Researcher: The target is bacterial ribose 5-phosphate isomerase B: MKIAIASDHAAIDLKAELAQWLRDEGHDVADLGPATADRVDYPDYGYKLATAIASGDAERGIALCGSGIGISIAVNRNPACRAALVGEPLSAALSREHNDANVLAMGARLTGVDMAKACVTAFLTTEFGGGRHAGRVEKLSHPAL

The starting minibinder is: VSDEEEYYEKVARVWAKIAAHALRVAQRRMRRRGLPLRLADAAVLRVFRLFYRYYGDNPRVVEYFKRRIERAGRRLPRLLRVYEAFLRQ

Predicted structure:
């Protein structure tokens, strides 16, 4: 599967470990940065990730920052993206099953690596449920102002 | 009770799927490398330890998890064997 992964500086180690782990499982992983722990602005990397999803260069995204909150907000500015911020695997599965989430967001300071892997596994192995959920997901693409 | 039981069952279902996935992926890797398949057990043992760390004190979730592992073990017998060995520790 084509997966894009991005973070801010707080999540570099978790990003690197998840990227390698996913490549070892046979996924095609694009690490969109940053490459170093130098301070960066999480919106820049959230927007890079969102562009990769919107263009079809990646089918799924993983967005990481300290809490996961800021980068999830940035990704969700793109109407092609549905980022779900999770802390445990049931939420990751439900985000797919109910919400057709295409980006998983997590906090590197809040989530141990084994829990992050469990969340990613649930996210990548759960199909969208369709049915009554499809109409609600379509509304997310056309926000009322 | 019905809504709470549905939540416990969903937690158990998701975690059992994670465990089965971890074993299948690790076994495929061992097979590709010509290594003994039992070396794959470490991947699923990490999943079991993590599950019990968070849910081990909830006997309802644990019972649903056990039932799910037994069901998955019909098609993936090693999963059940590793689980049973894990419980004896």
């Amino acid at each position: 599967m084509k997966i894009a992964i991005a973070s801010d500086h707080a999540a570099i180690d978790l990003k690197a470990e998840l990227a390698q782990w996913l490549r070892d499982e046979g996924h095609d992983v694009a690490d969109l940065g940053p490459a170093t722990a130098d301070r960066v602005d999480y919106p820049d990397y959230g927007y890079k990730l969102a562009t990769a999803i919107a263009s079809g260069d990646a089918e799924r995204g993983i967005a990481l920052c300290g809490s996961g909150i800021g980068i999830s907000i940035a990704v969700n500015r793109n109407p092609a993206c549905r980022a779900a911020l999770v802390g445990e695997p049931l939420s990751a599965a439900l985000s797919r099953e109910h919400n057709d989430a295409n980006v998983l967001a997590m906090g590197a300071r809040l989530t141990g690596v084994d829990m992050a892997k469990a969340c990613v596994t649930a996210f990548l192995t759960t199909e969208f449920g369709g049915g009554r959920h499809a109409g609600r997901v379509e509304k997310l693409s056309h926000p009322a102002l | 009770v019905s809504d709470e039981e549905e939540y416990y069952e969903k937690v158990a279902r998701v975690w059992a799927k994670i465990a089965a996935h971890a074993l299948r992926v690790a076994q495929r890797r061992m097979r590709r490398r010509g290594l003994p398949l039992r070396l794959a057990d470490a991947a699923v043992l990490r999943v079991f330890r993590l599950f019990y760390r968070y849910y081990g004190d909830n006997p309802r979730v644990v019972e649903y998890f056990k039932r799910r592992i037994e069901r998955a073990g019909r098609r993936l017998p090693r999963l059940l064997r590793v689980y049973e060995a894990f419980l004896r520790q």

Modeller: All structures and binding effects here are predictions, so experiments might show something different.

Researcher: The first trial changes binder isoleucine 18 to phenylalanine and leucine 50 to isoleucine. Ile18, on helix 1, rests against target Pro89, Ala118 and Thr121, and Leu50, on helix 2, against target Asp114 and Met115. What happens?

Modeller: The pair is predicted to be very harmful, so the starting design remains the baseline. The variant cannot be placed reliably on the target. The ring may be too bulky, though either mutation could be responsible.

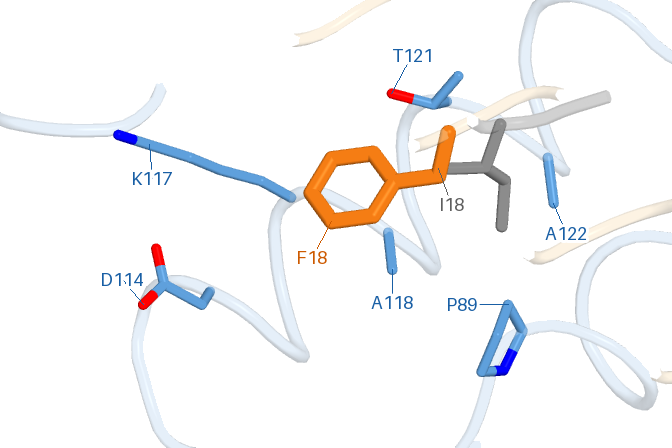
Isoleucine 18 to phenylalanine, with the old side chain gray, the new one orange, and target residues including Pro89, Ala118 and Thr121 blue. Here and below, any dashes link polar atoms that lie close in one sampled model; the text counts only contacts that most of the models share.

Researcher: What about alanine 22 to glutamine and arginine 24 to alanine? Neither original residue, both on helix 1, touches the target consistently.

Modeller: This is predicted to be helpful, and both mutations enter the baseline. Gln22 hydrogen-bonds to target Thr121, while Ala24 makes no steady contact. Binder Arg46 gains a salt bridge to target Asp114, and binder Lys10 loosens from target Leu90. Glutamine's reach to a polar partner plausibly contributes.

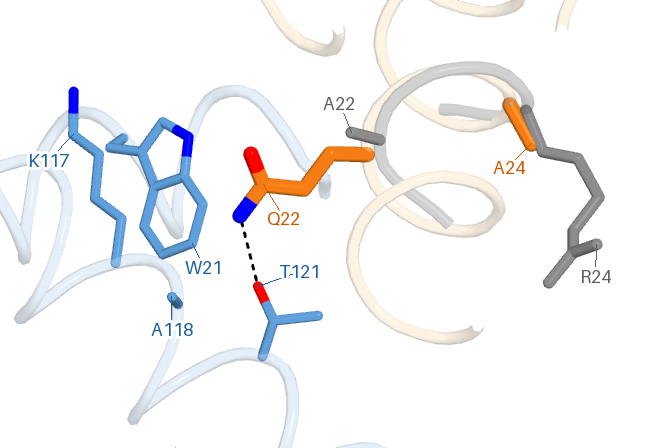
Alanine 22 to glutamine and arginine 24 to alanine, with target Trp21, Lys117 and Thr121.

Researcher: Next are tyrosine 7 to isoleucine and glutamine 22 to tyrosine. Tyr7 lies against target Leu90, and Gln22 makes that hydrogen bond.

Modeller: They are predicted to be harmless but no improvement, so the baseline stays. Ile7 only grazes Leu90 and the Arg46 bridge disappears, while Tyr22 lies against target Trp21 and Thr121. Aromatic packing may offset the losses.

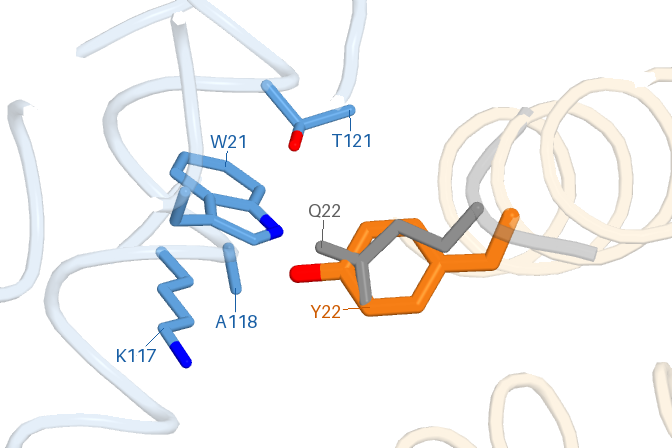
Glutamine 22 to tyrosine, beside target Trp21 and Thr121.

Researcher: And valine 14 to leucine with arginine 32 to tyrosine, on helix 1? Val14 nestles among target Pro89, Leu90 and Ala93, and Arg32 hydrogen-bonds to target Asp24's backbone.

Modeller: The predicted effect is harmful. Leu14 keeps the same neighbours, but Tyr32 has no lasting target contact. The lost hydrogen bond, or crowding by leucine, could explain it.

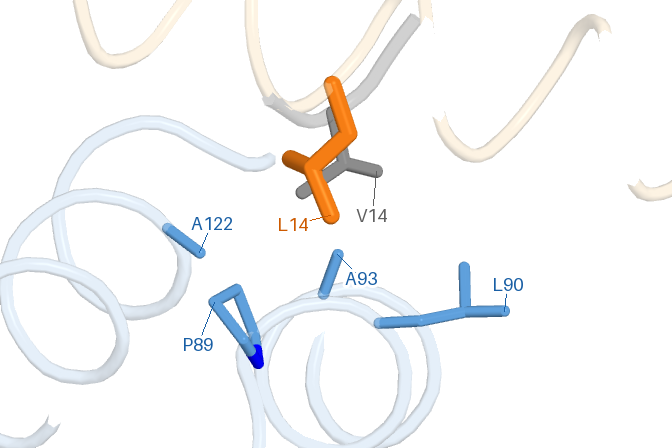
Valine 14 to leucine, among target Pro89, Leu90 and Ala93.

Researcher: How do isoleucine 18 to glutamate and arginine 46 to methionine fare? Ile18 covers the patch around target Ala118, and Arg46, on helix 2, pairs with target Asp114.

Modeller: They are predicted to be very harmful, and no dependable bound arrangement emerges. Burying a charge on a largely nonpolar patch is probably costly, and methionine cannot form a salt bridge.

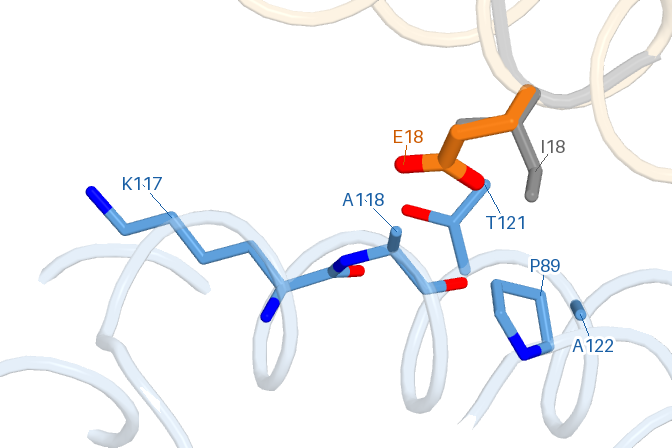
Isoleucine 18 to glutamate, overlaid on the baseline's pose, with target Pro89, Ala118 and Thr121.

Researcher: Take arginine 13 to glutamate and leucine 50 to methionine. Arg13 just brushes target Glu97, while Leu50 meets target Asp114 and Met115.

Modeller: That combination is predicted to be harmful. Glu13 makes no steady contact, and although Met50 keeps both partners, binder Trp15 loses target Ala118. Glutamate may be unwelcome near Glu97, or flexible methionine may fit less snugly.

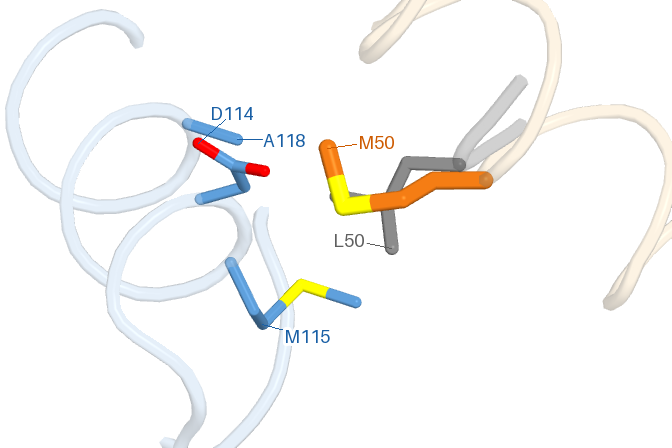
Leucine 50 to methionine, with target Asp114, Met115 and Ala118.

Researcher: What of lysine 10 to valine and glutamine 22 to leucine? Lys10 skims target Leu90, and Gln22 hydrogen-bonds to target Thr121.

Modeller: A very harmful effect is predicted. Val10 and Leu22 pack against those same partners, but the hydrogen bond is gone. Tyrosine also lacks that bond and is tolerated, so its loss cannot be the whole explanation.

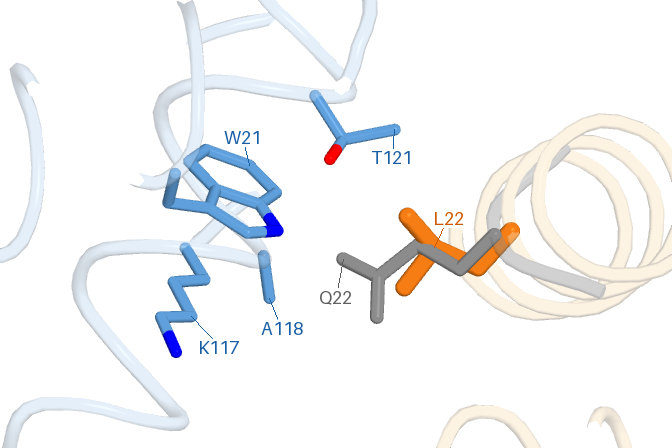
Glutamine 22 to leucine, near target Trp21 and Thr121.

Researcher: Consider valine 11 to phenylalanine with leucine 50 to serine. Val11 lightly touches target Leu90, and Leu50 covers target Asp114 and Met115.

Modeller: Together they are predicted to be very harmful. Phe11 settles against Leu90 and binder Arg49 bridges to Asp114, but Ser50 hardly reaches its partners. Losing leucine's hydrophobic bulk may outweigh the gains.

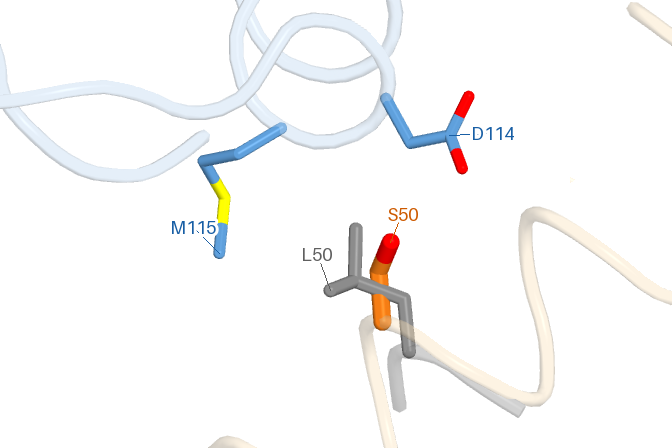
Leucine 50 to serine, opposite target Asp114 and Met115.

Researcher: And arginine 33 to glutamate with arginine 46 to leucine? Arg33 has no regular target partner, whereas Arg46 has Asp114.

Modeller: This trial is predicted to be harmful. Glu33 finds no partner either, and Leu46 scarcely meets Asp114. The missing salt bridge is the likelier cause.

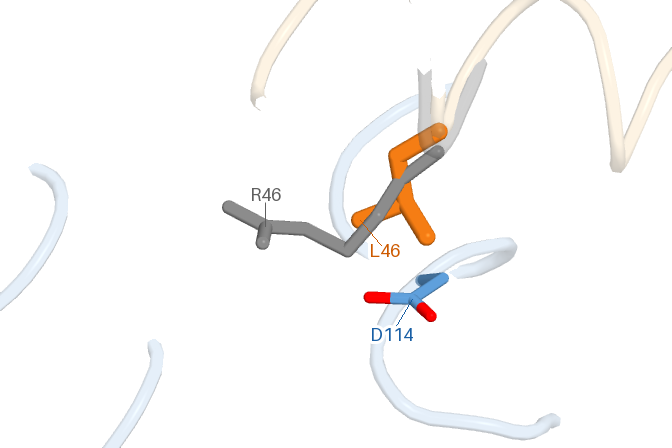
Arginine 46 to leucine, with target Asp114.

Researcher: Next come lysine 17 to leucine and leucine 50 to lysine. Lys17 hydrogen-bonds to target Thr126 and the backbone of Thr125, and Leu50 adjoins target Asp114 and Met115.

Modeller: These are predicted to be very harmful. Leu17 loses both hydrogen bonds, and Lys50 retains only Met115. The pair probably mismatches two sites, removing a hydrogen-bond donor at one and adding charge to a hydrophobic contact at the other.

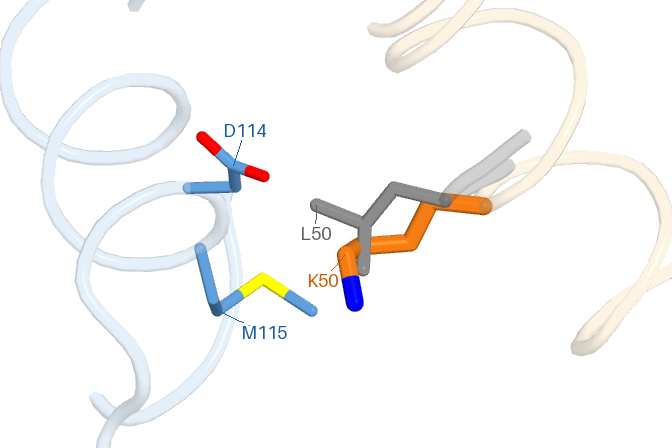
Leucine 50 to lysine, beside target Asp114 and Met115.

Researcher: What about isoleucine 18 to valine and valine 25 to alanine? Ile18 contacts target Pro89, Ala118, Thr121 and Ala122, and Val25 touches target Glu25.

Modeller: The pair is predicted to be helpful and joins the baseline. Val18 gives up only Pro89, and Ala25 still meets Glu25. Binder Gln22 adds a hydrogen bond to target Lys117's backbone, and binder Arg33 a salt bridge to target Asp24. Smaller side chains may let helix 1 sit closer.

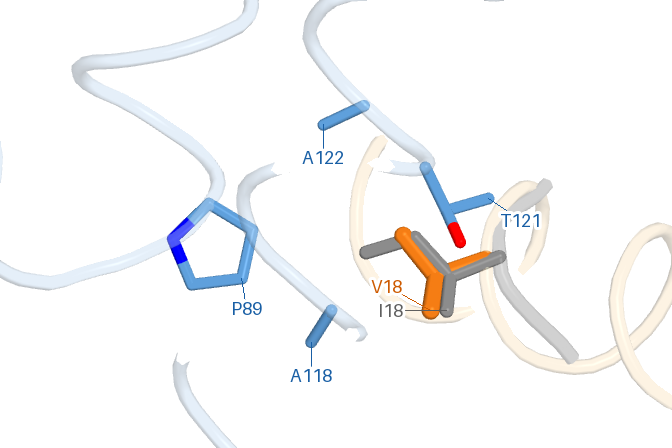
Isoleucine 18 to valine, with target Pro89, Ala118, Thr121 and Ala122.

Researcher: How about valine 11 to glutamate and arginine 46 to asparagine? Val11 grazes target Leu90, and Arg46 still bridges to target Asp114.

Modeller: They are predicted to be very harmful. Glu11 touches Leu90 but lies near target Glu88, and Asn46 meets Asp114 without a salt bridge. Added repulsion and lost attraction may both count.

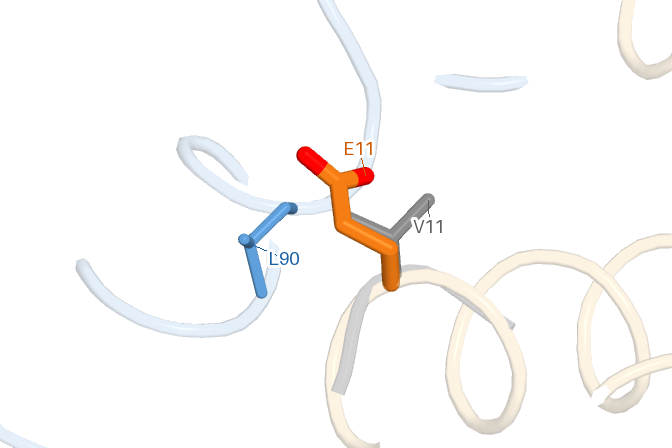
Valine 11 to glutamate, beside target Leu90.

Researcher: Take lysine 10 to arginine and tyrosine 54 to arginine. Lys10 brushes target Leu90, and Tyr54, on helix 2, leans on target Met115.

Modeller: The predicted effect is harmless, leaving the baseline unchanged. Arg10 lies against target Leu90 and Leu94 and bridges to Glu97, while Arg54 meets target Glu88 instead of Met115. Binder Trp15 loses target Ala118, so gains and losses may cancel.

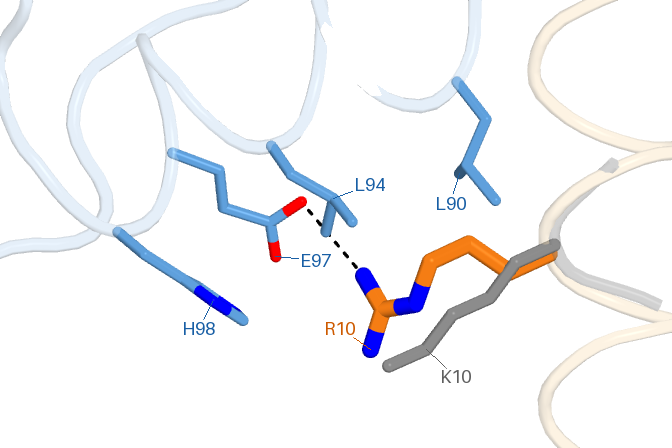
Lysine 10 to arginine, with target Leu90, Leu94 and Glu97.

Researcher: And lysine 17 to tyrosine with leucine 50 to methionine? Lys17 bonds to target Thr125 and Thr126, and Leu50 rests on target Asp114 and Met115.

Modeller: A very harmful result is predicted. Tyr17 lies against Thr125 without either hydrogen bond. Met50 keeps its partners, but binder Trp15, Val18 and Arg29 each lose a contact. The lost bonds probably matter, though methionine may share the blame.

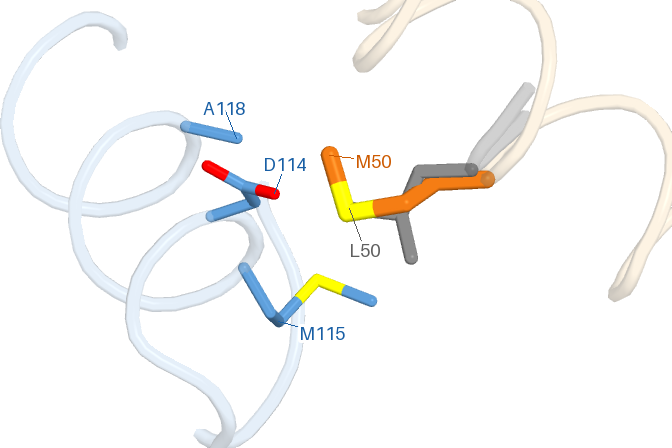
Leucine 50 to methionine, near target Asp114, Met115 and Ala118.

Researcher: What follows from arginine 33 to leucine and leucine 76 to asparagine? Arg33 pairs with target Asp24, and Leu76, in a loop, has no steady target contact.

Modeller: They are predicted to be harmless, but are not kept. Neither new residue engages the target. Binder Arg29 takes over the salt bridge to Asp24, which may compensate.

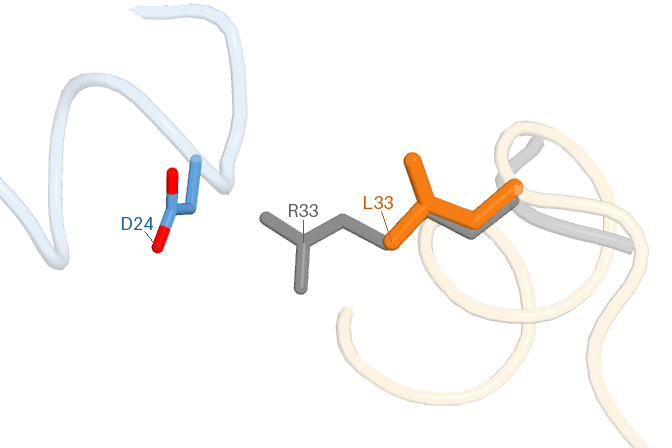
Arginine 33 to leucine, with target Asp24.

Researcher: Consider lysine 10 to arginine with lysine 66 to arginine. Lys10 skims target Leu90, and Lys66, on helix 3, has no target partner.

Modeller: This is predicted to be harmless, and the baseline stands. Arg66 stays out of contact, and Arg10 only brushes target Leu90, Leu94 and His98. Its bridge to Glu97 does not recur, suggesting a marginal interaction.

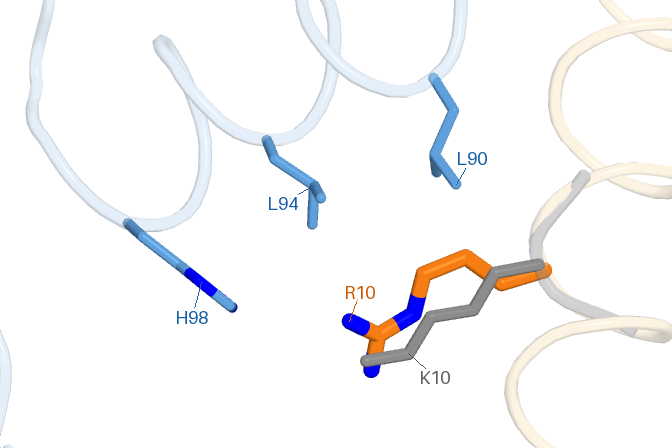
Lysine 10 to arginine, near target Leu90, Leu94 and His98.

Researcher: What about glutamine 22 to asparagine and arginine 46 to lysine? Gln22 bonds to target Lys117 and Thr121, and Arg46 to target Asp114.

Modeller: The predicted effect is harmful. Asn22 keeps only the Thr121 bond, and Lys46 touches Asp114 without a salt bridge. Both preserve the general chemistry, so reach and geometry seem to matter.

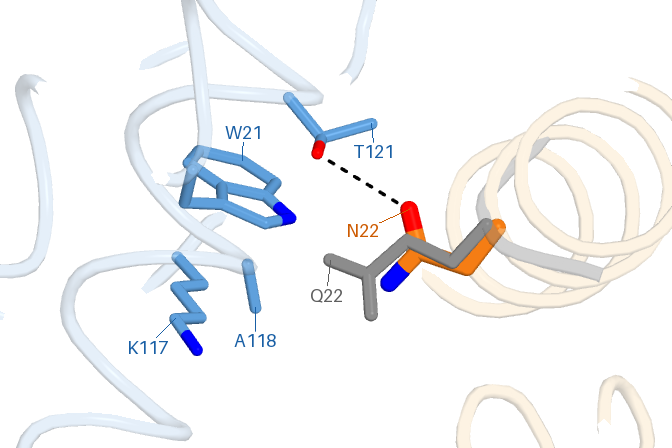
Glutamine 22 to asparagine, with target Lys117 and Thr121.

Researcher: And tyrosine 54 to arginine with lysine 66 to arginine? Only Tyr54 touches the target, at Met115.

Modeller: The pair is predicted to be harmless and is not adopted. Arg54 again meets target Glu88, perhaps trading one peripheral contact for another, and Arg66 has no partner.

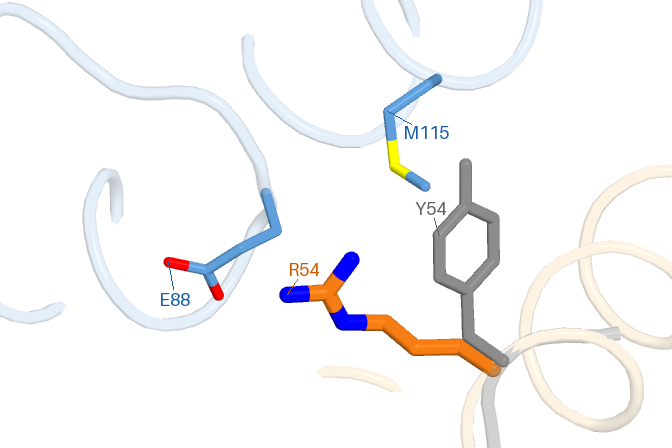
Tyrosine 54 to arginine, with target Glu88 and Met115.

Researcher: How do valine 44 to alanine, on helix 2, and lysine 66 to arginine fare? Neither original residue contacts the target steadily.

Modeller: They are predicted to be harmless, with no change of baseline. Both positions remain outside the interface, which probably explains it, although binder Trp15 loses target Ala118.

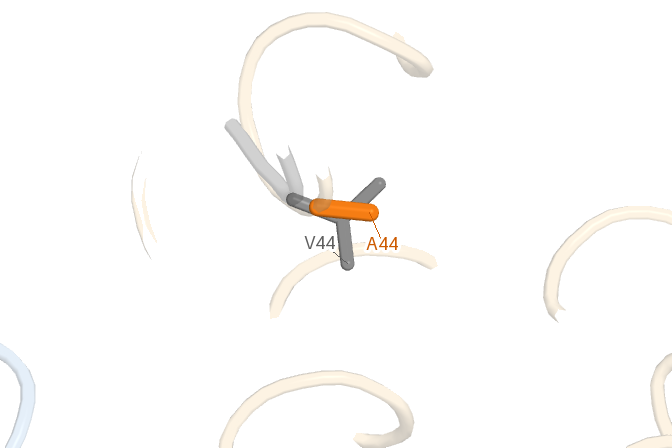
Valine 44 to alanine, with no target residue near enough to draw.

Researcher: Which design is best overall?

Modeller: The one carrying alanine 22 to glutamine, arginine 24 to alanine, isoleucine 18 to valine and valine 25 to alanine. It is predicted to be far better than the start, with a confidently modelled interface: VSDEEEYYEKVARVWAKVAAHQLAAAQRRMRRRGLPLRLADAAVLRVFRLFYRYYGDNPRVVEYFKRRIERAGRRLPRLLRVYEAFLRQ

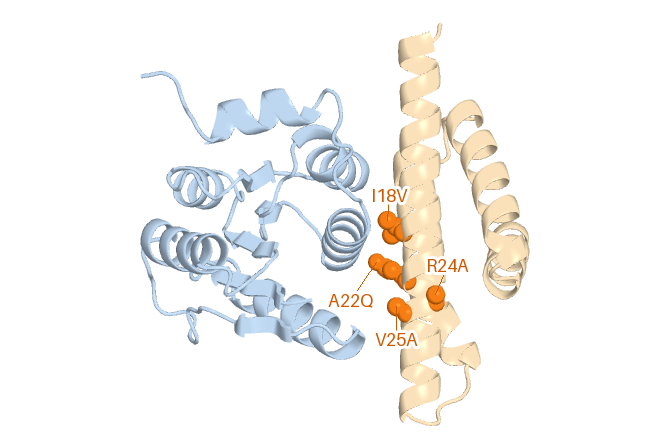
The final complex, with the target pale blue, the binder pale orange and the changed side chains as orange spheres.

Researcher: What does this target want from a binder?

Modeller: The mutations come in pairs, so preferences at single positions are inferences. On binder helix 1, the predictions favor compact nonpolar residues: Val14 against target Pro89, Leu90 and Ala93, Val18 against target Ala118, Thr121 and Ala122, and Ala25 by target Glu25. Binder Trp15 and His21 add packing, though neither is varied. Long polar side chains supply hydrogen bonds, from Lys17 to target Thr125 and Thr126 and from Gln22 to target Lys117 and Thr121. Arginines further along engage target Asp24.

On helix 2, the predictions favor Arg46 for its salt bridge to target Asp114, and Leu50 against target Asp114 and Met115. Every trial replacing either is predicted to be harmful. Binder positions 44, 54, 66 and 76 tolerate the replacements tried.

The predictions argue against bulk or charge at binder position 18, losing the hydrogen bonds at 17, and glutamate at 11 or 13, near the target's own acidic residues.